Biochemist: Which surface does this nanobody cover on its target, a virulence factor domain-containing protein from Actinomycetes? Here are the sequences, each numbered sequentially, with no antibody numbering scheme.

Target: MSPRETGPQLSVIWWQDLPAQVVARDAARSARAELHPRFQRAIDRAAMGGGLAGADEYMEHWRTVTRPCGPDLDAEVAAEVAALEQAHPKERVEEIVRAVRDAREDTP

Starting nanobody: EVQLQASGGGLVQAGGSLRLSCAASRSISTFFISGWYRQAPGKQRELVASILRGGYTIYPDSVKGRFAISRDNAENTVYLQMNSLKPEDTAVYYCNTFDGDLEFFWGQGTQVTVSS

Structural biologist: It covers a helical patch bearing the target's Gln40, Asp44, Met48, Tyr58 and Met59, and adjoining strands bearing Ile13, Gln21, Arg25, Arg32 and Trp62. CDR2 lies mainly against the helices, while CDR1 and CDR3 reach both parts. Every structure and outcome here is computed, and none has been tested experimentally.

Biochemist: With the start as our reference, the first trial is Arg53Ser/Leu102Ile. What do those residues touch?

Structural biologist: Arg53 in CDR2 hydrogen-bonds to the target's Gln21, Gln40 and Ala20 backbone, and Leu102 in CDR3 rests against its Trp62 and Arg63. Predicted affinity is lower. The variant cannot be placed reliably, so neither new contacts nor a culprit can be identified.

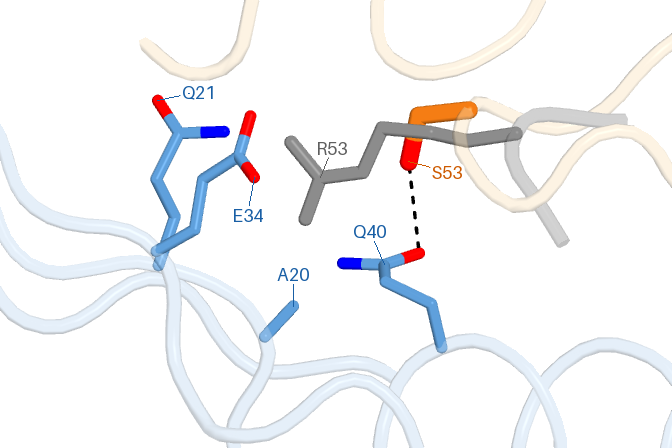
Arg53Ser near the target's Ala20, Gln21 and Gln40, with the old side chain gray, the new one orange and target residues blue. The close-ups each come from a single predicted structure, whose polar contacts are dashed; a bond that most other predictions lack is treated as absent in the text.

Biochemist: What about Asp101Gly/Leu102Ile, both in CDR3?

Structural biologist: Asp101 forms salt bridges with the target's Arg25 and Arg32, next to Leu102's contact with Trp62. The calculation disfavors the pair, and the pose is uncertain. Removing a negative charge from between arginines could be costly, but Leu102Ile is present again and may contribute.

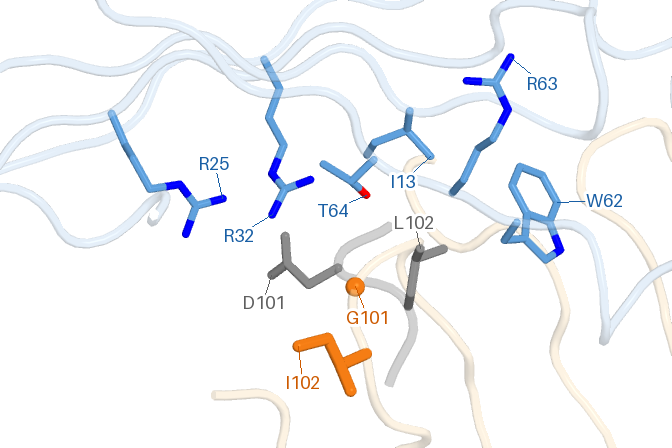
Asp101Gly/Leu102Ile with the target's Arg25, Arg32, Trp62 and Arg63.

Biochemist: And aromatic replacements, Leu102Trp/Phe104Tyr?

Structural biologist: Leu102 lies against the target's Trp62 and Arg63, and Phe104, also in CDR3, against its Met59. This scores far below the reference, without a dependable pose. Tryptophan may be too bulky there, though the tyrosine's effect cannot be separated out.

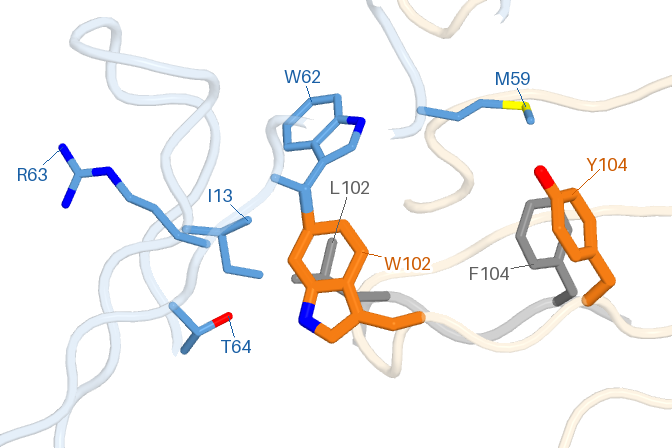
Leu102Trp/Phe104Tyr with the target's Met59, Trp62 and Arg63.

Biochemist: What does Gly54Ala do in CDR2?

Structural biologist: Gly54 hydrogen-bonds through its backbone to the target's Asp44. The edit is predicted to strengthen binding and becomes the reference. Alanine keeps that bond and nestles against Arg41 and Asp44, so its methyl probably fills a small space on the helix. Elsewhere, the binder's Phe32 gains contact with Gln21, Arg53 lets go of Ala20 and Gln21, and Ser29 loses its bond to Glu34.

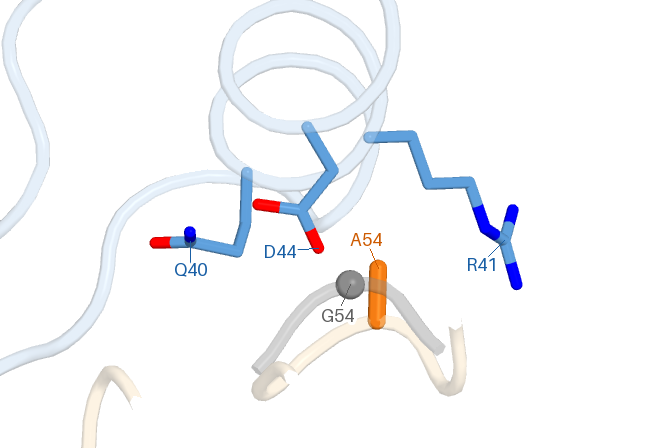
Gly54Ala with the target's Gln40, Arg41 and Asp44.

Biochemist: On that background, how does Arg53Ala/Tyr56Ser fare?

Structural biologist: Arg53 now has a salt bridge to the target's Glu34 and a hydrogen bond to Gln40, while Tyr56 in CDR2 leans on Asp44 and Met48. Predicted affinity is higher, and both edits are carried forward. Ala53 still touches Gln40. Ser56 stays against Met48 and hydrogen-bonds to Asp44 through backbone and side chain, and the binder's Thr30 gains a backbone bond to Gln21. Smaller residues may let the loop settle against the helix, though neither edit is isolated.

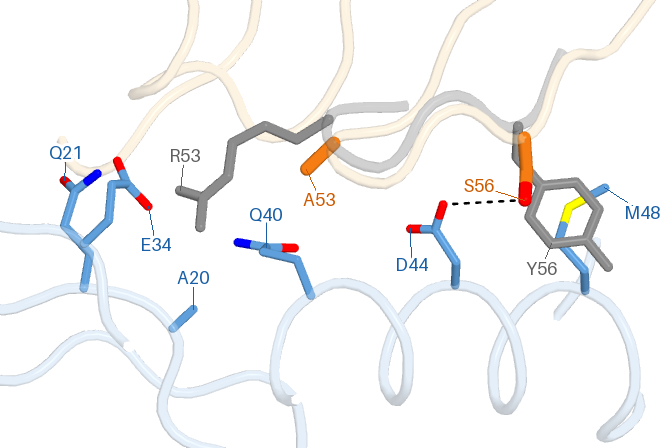
Arg53Ala/Tyr56Ser with the target's Glu34, Gln40, Asp44 and Met48.

Biochemist: Next comes Arg26Asp/Ser56Arg. What do the charges do?

Structural biologist: Arg26 in CDR1 sits near a like charge, the target's Arg32, and Ser56 bonds to its Asp44. Predicted affinity is much lower. Asp26 finds no stable partner, and Arg56 keeps the backbone bond but forms no salt bridge with Asp44. The pose shifts, costing the binder's Phe32 its backbone bond to Tyr58 and Thr30 its bond to Gln21. Complementary charges on paper apparently do not guarantee a pairing.

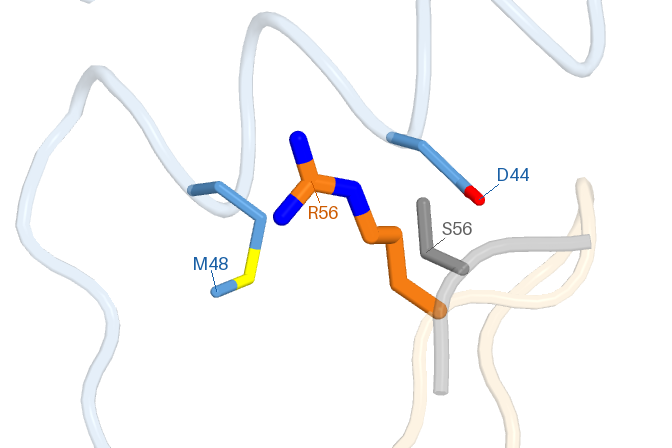
Ser56Arg with the target's Asp44 and Met48.

Biochemist: What happens with Ile28Val?

Structural biologist: Ile28 in CDR1 has no lasting contact with the target. The variant scores far below the reference. Valine makes no lasting contact either, while the binder's Leu52 loses Met48 and its Arg26 parts from Arg32. The contacts do not explain so large a drop; perhaps isoleucine supports the loop's shape.

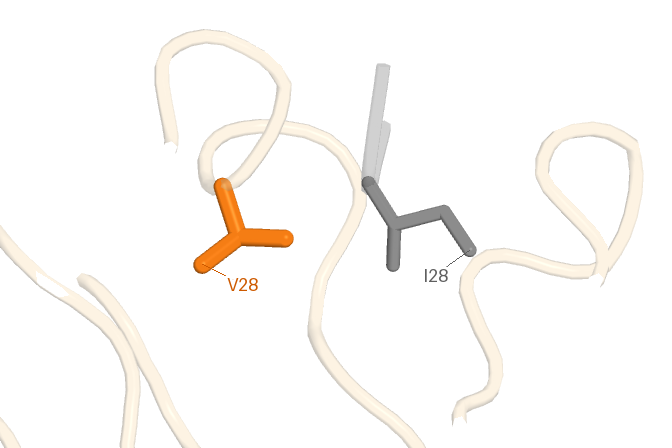
Ile28Val, with the old binder laid onto the new pose and no target residue near enough to draw.

Biochemist: And Leu52Gly/Phe98Val?

Structural biologist: The binder's Leu52 in CDR2 sits against the target's Asp44 and Tyr58, as well as Met48, and Phe98 in CDR3 covers Met59 and Trp62. The calculation strongly disfavors this and gives no trustworthy pose. Shrinking both probably removes too much nonpolar contact, but their shares are unknown.

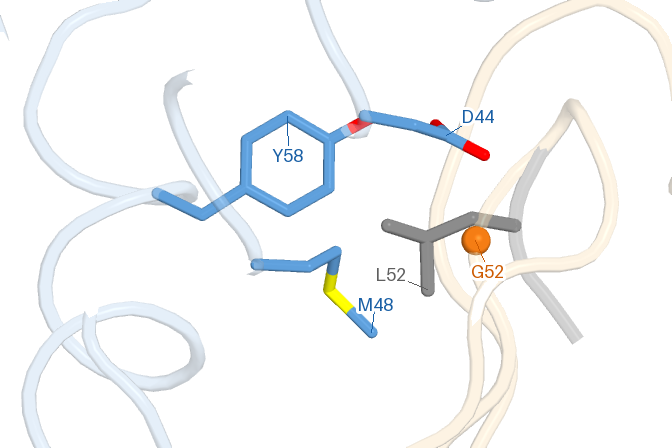
Leu52Gly with the target's Asp44, Met48 and Tyr58.

Biochemist: Back at the binder's position 54, what about Ala54Arg?

Structural biologist: Ala54 fits against the target's Gln40, Arg41 and Asp44, with its backbone bonded to Asp44. The edit is predicted to weaken binding greatly. The nanobody adopts a different pose, with Arg54 bonding to the target's Arg32 backbone and Glu34. A site that takes glycine or alanine probably lacks room for arginine, and nearby Arg41 may repel it.

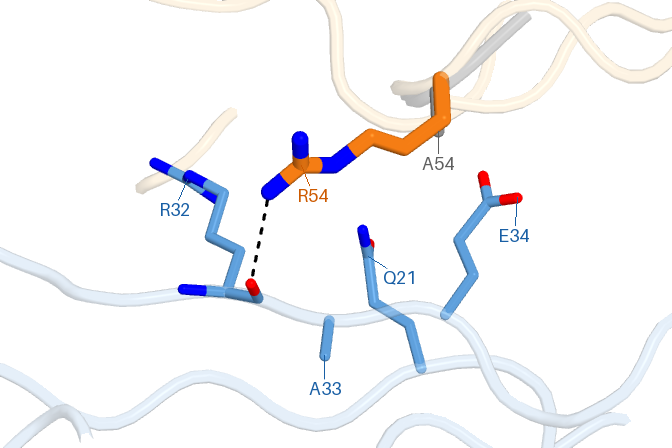
Ala54Arg with the target's Arg32, Ala33 and Glu34, the old binder laid onto the new pose.

Biochemist: How about Arg26Tyr/Phe98Gly?

Structural biologist: Arg26 is near the target's Arg32, and Phe98 lies on its Met59 and Trp62. Predicted affinity falls sharply. Neither new residue holds a contact, and the binder's Thr30 loses its bond to Gln21. Leaving that nonpolar patch uncovered is a plausible cost, although Tyr26 may matter too.

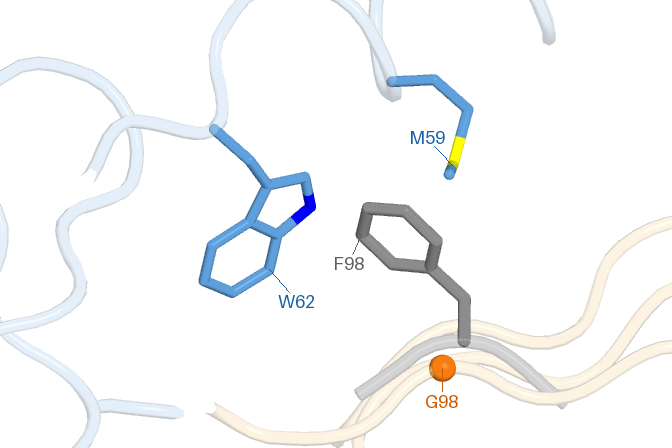
Phe98Gly with the target's Met59 and Trp62.

Biochemist: Then Thr30Trp/Phe98Ala?

Structural biologist: Thr30 in CDR1 touches the target's Arg32 and bonds through its backbone to Gln21; Phe98 again covers Met59 and Trp62. This scores about level with the reference, which stays. Trp30 spreads over the target's Gln21, Arg32, Ala33 and Glu34, while Ala98 keeps only Met59, and the binder's Asp101 loses its salt bridge to Arg32. Gains and losses may cancel.

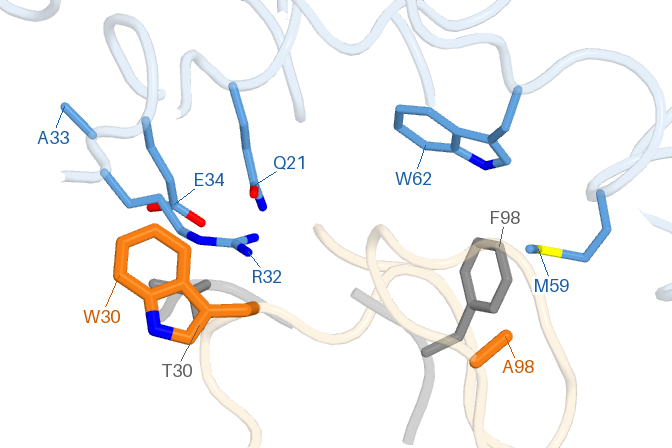
Thr30Trp/Phe98Ala with the target's Gln21, Arg32, Glu34, Met59 and Trp62.

Biochemist: What of Ser56Gly/Ile58Met in CDR2?

Structural biologist: Ser56 bonds to the target's Asp44, and both it and Ile58 touch Met48. The pair is disfavored by the calculation. Gly56 only grazes Asp44, while Met58 keeps Met48 and reaches the target's Ala53. The loosened hold on Asp44 may be responsible, but it could stem from either edit.

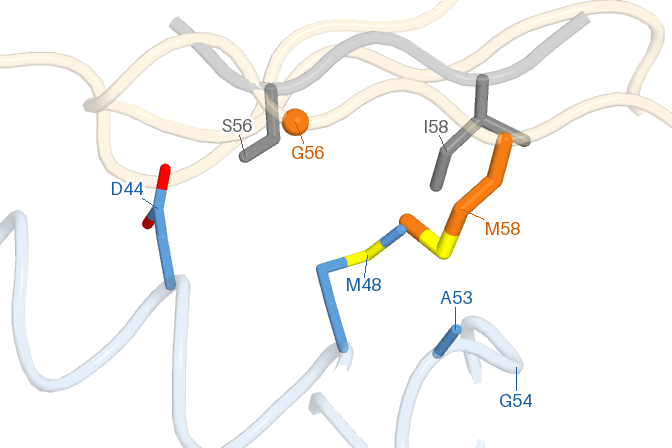
Ser56Gly/Ile58Met with the target's Asp44, Met48 and Ala53.

Biochemist: And Ile33Met/Phe104Gln?

Structural biologist: Ile33 in CDR1 touches the target's Tyr58, and Phe104 its Met59. Predicted affinity is much higher, making this the reference. Met33 reaches across the target's Ala55, Tyr58 and Met59, and Gln104 still touches Met59. The binder's Phe32 also gains Gln40, and its framework Leu47 gains Ala55. Flexible methionine may follow this nonpolar surface better than branched isoleucine, though glutamine could share the credit.

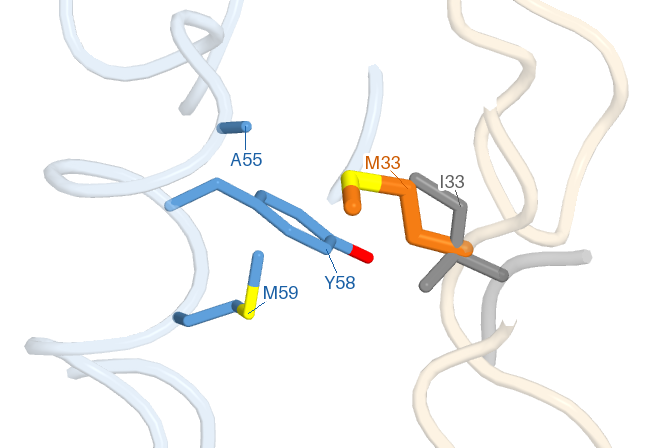
Ile33Met with the target's Ala55, Tyr58 and Met59.

Biochemist: How does Ser56Arg/Leu102Ile compare with that?

Structural biologist: Ser56 bonds to the target's Asp44 and touches Met48, while Leu102 contacts Trp62 and Arg63. The combination is predicted to weaken binding considerably. Arg56 retains only Met48, and Ile102 only Trp62. Losing the bonds to Asp44 is a likely cost. Each edit has appeared in losing pairs before, which makes both suspect without isolating either.

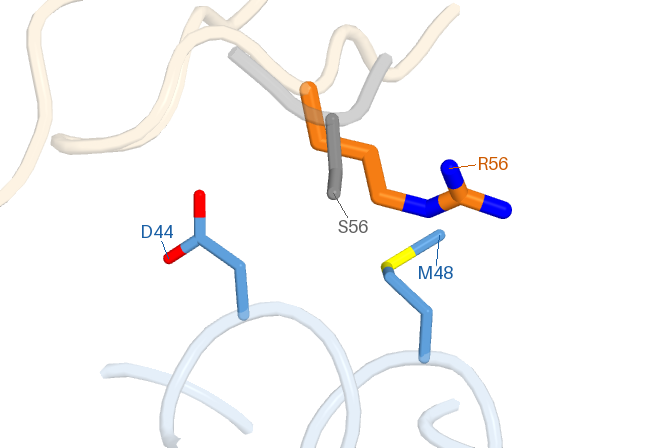
Ser56Arg with the target's Asp44 and Met48.

Biochemist: What about Ser56Gly/Phe98Leu?

Structural biologist: Ser56 holds the target's Asp44 through backbone and side chain, and Phe98 covers Met59 and Trp62. The calculation favors the pair, which becomes the reference. This time Gly56 keeps the backbone bond to Asp44, and Leu98 preserves both nonpolar contacts. The binder's Ala53 gains a backbone bond to Tyr58, and its Ile58 reaches the target's Gly51 and Ala55. Neither hydroxyl nor ring seems essential, and glycine's effect appears to depend on the surrounding residues.

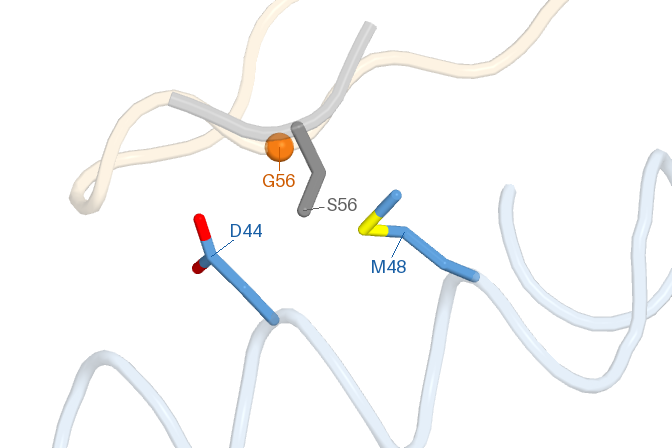
Ser56Gly with the target's Asp44 and Met48.

Biochemist: And Leu98Tyr/Gly100Pro in CDR3?

Structural biologist: Leu98 touches the target's Met59 and Trp62, and the Gly100 backbone bonds to its Arg32. This scores far below the reference. Tyr98 keeps only Met59, and Pro100 merely brushes Ile13, Gln21 and Arg32. The binder's Leu102 loses Ile13, and Gln104 loses Met59. Proline restricts the backbone and lacks an amide hydrogen, so it may distort the loop; tyrosine may also fit poorly.

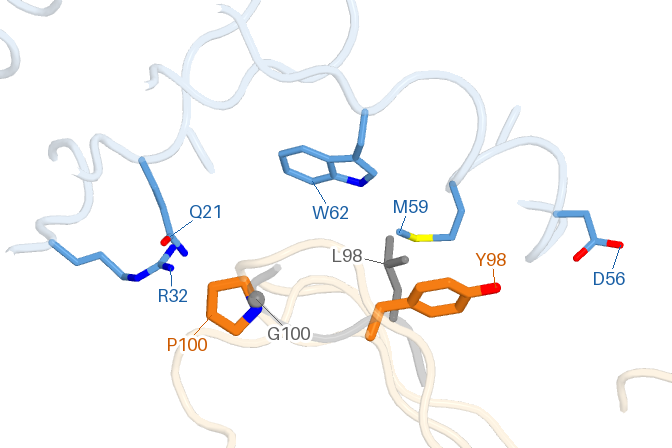
Leu98Tyr/Gly100Pro with the target's Gln21, Arg32, Met59 and Trp62.

Biochemist: Which design is best overall?

Structural biologist: The one carrying Ile33Met/Arg53Ala/Gly54Ala/Tyr56Gly/Phe98Leu/Phe104Gln. Its predicted affinity is far higher than the start's, and its interface is modelled with confidence.

Final nanobody: EVQLQASGGGLVQAGGSLRLSCAASRSISTFFMSGWYRQAPGKQRELVASILAAGGTIYPDSVKGRFAISRDNAENTVYLQMNSLKPEDTAVYYCNTLDGDLEQFWGQGTQVTVSS

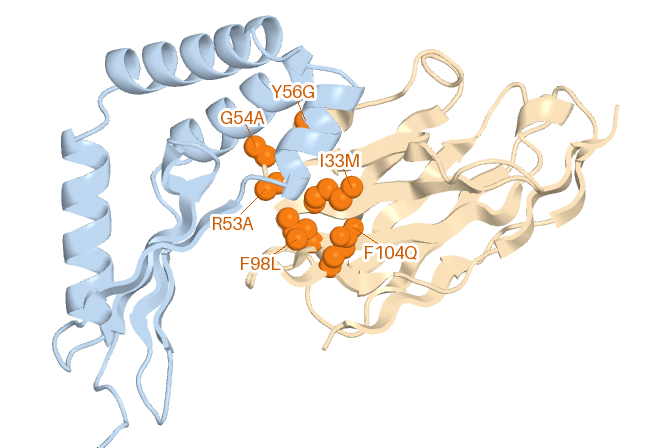
The whole final complex, with the target pale blue, the binder pale orange and side chains that differ from the start as orange spheres.

Biochemist: So what does this target want from a binder?

Structural biologist: The predictions favor small residues at binder positions 53 to 56, with the backbone of 54 to 56 bonding to the target's Asp44. Alanine at 54 is the one gain traced to a single edit. They also favor nonpolar cover: the binder's Phe32 against the target's Ile13 and Trp62, Met33 against Tyr58 and Met59, Leu52 against Tyr58, Ile58 against Met48, and leucines at 98 and 102 against Trp62. The binder's Gln104 suffices beside Met59, while Asp101 pairs with the target's Arg25 and Arg32, and Gly100 bonds to Arg32.

In the binder, the predictions argue against arginine at 54 and against shortening Ile28, despite its lack of target contact. On the less certain evidence of paired edits, they also disfavor arginine at 56, glycine at 52, 98 or 101, proline at 100, and isoleucine or tryptophan at 102.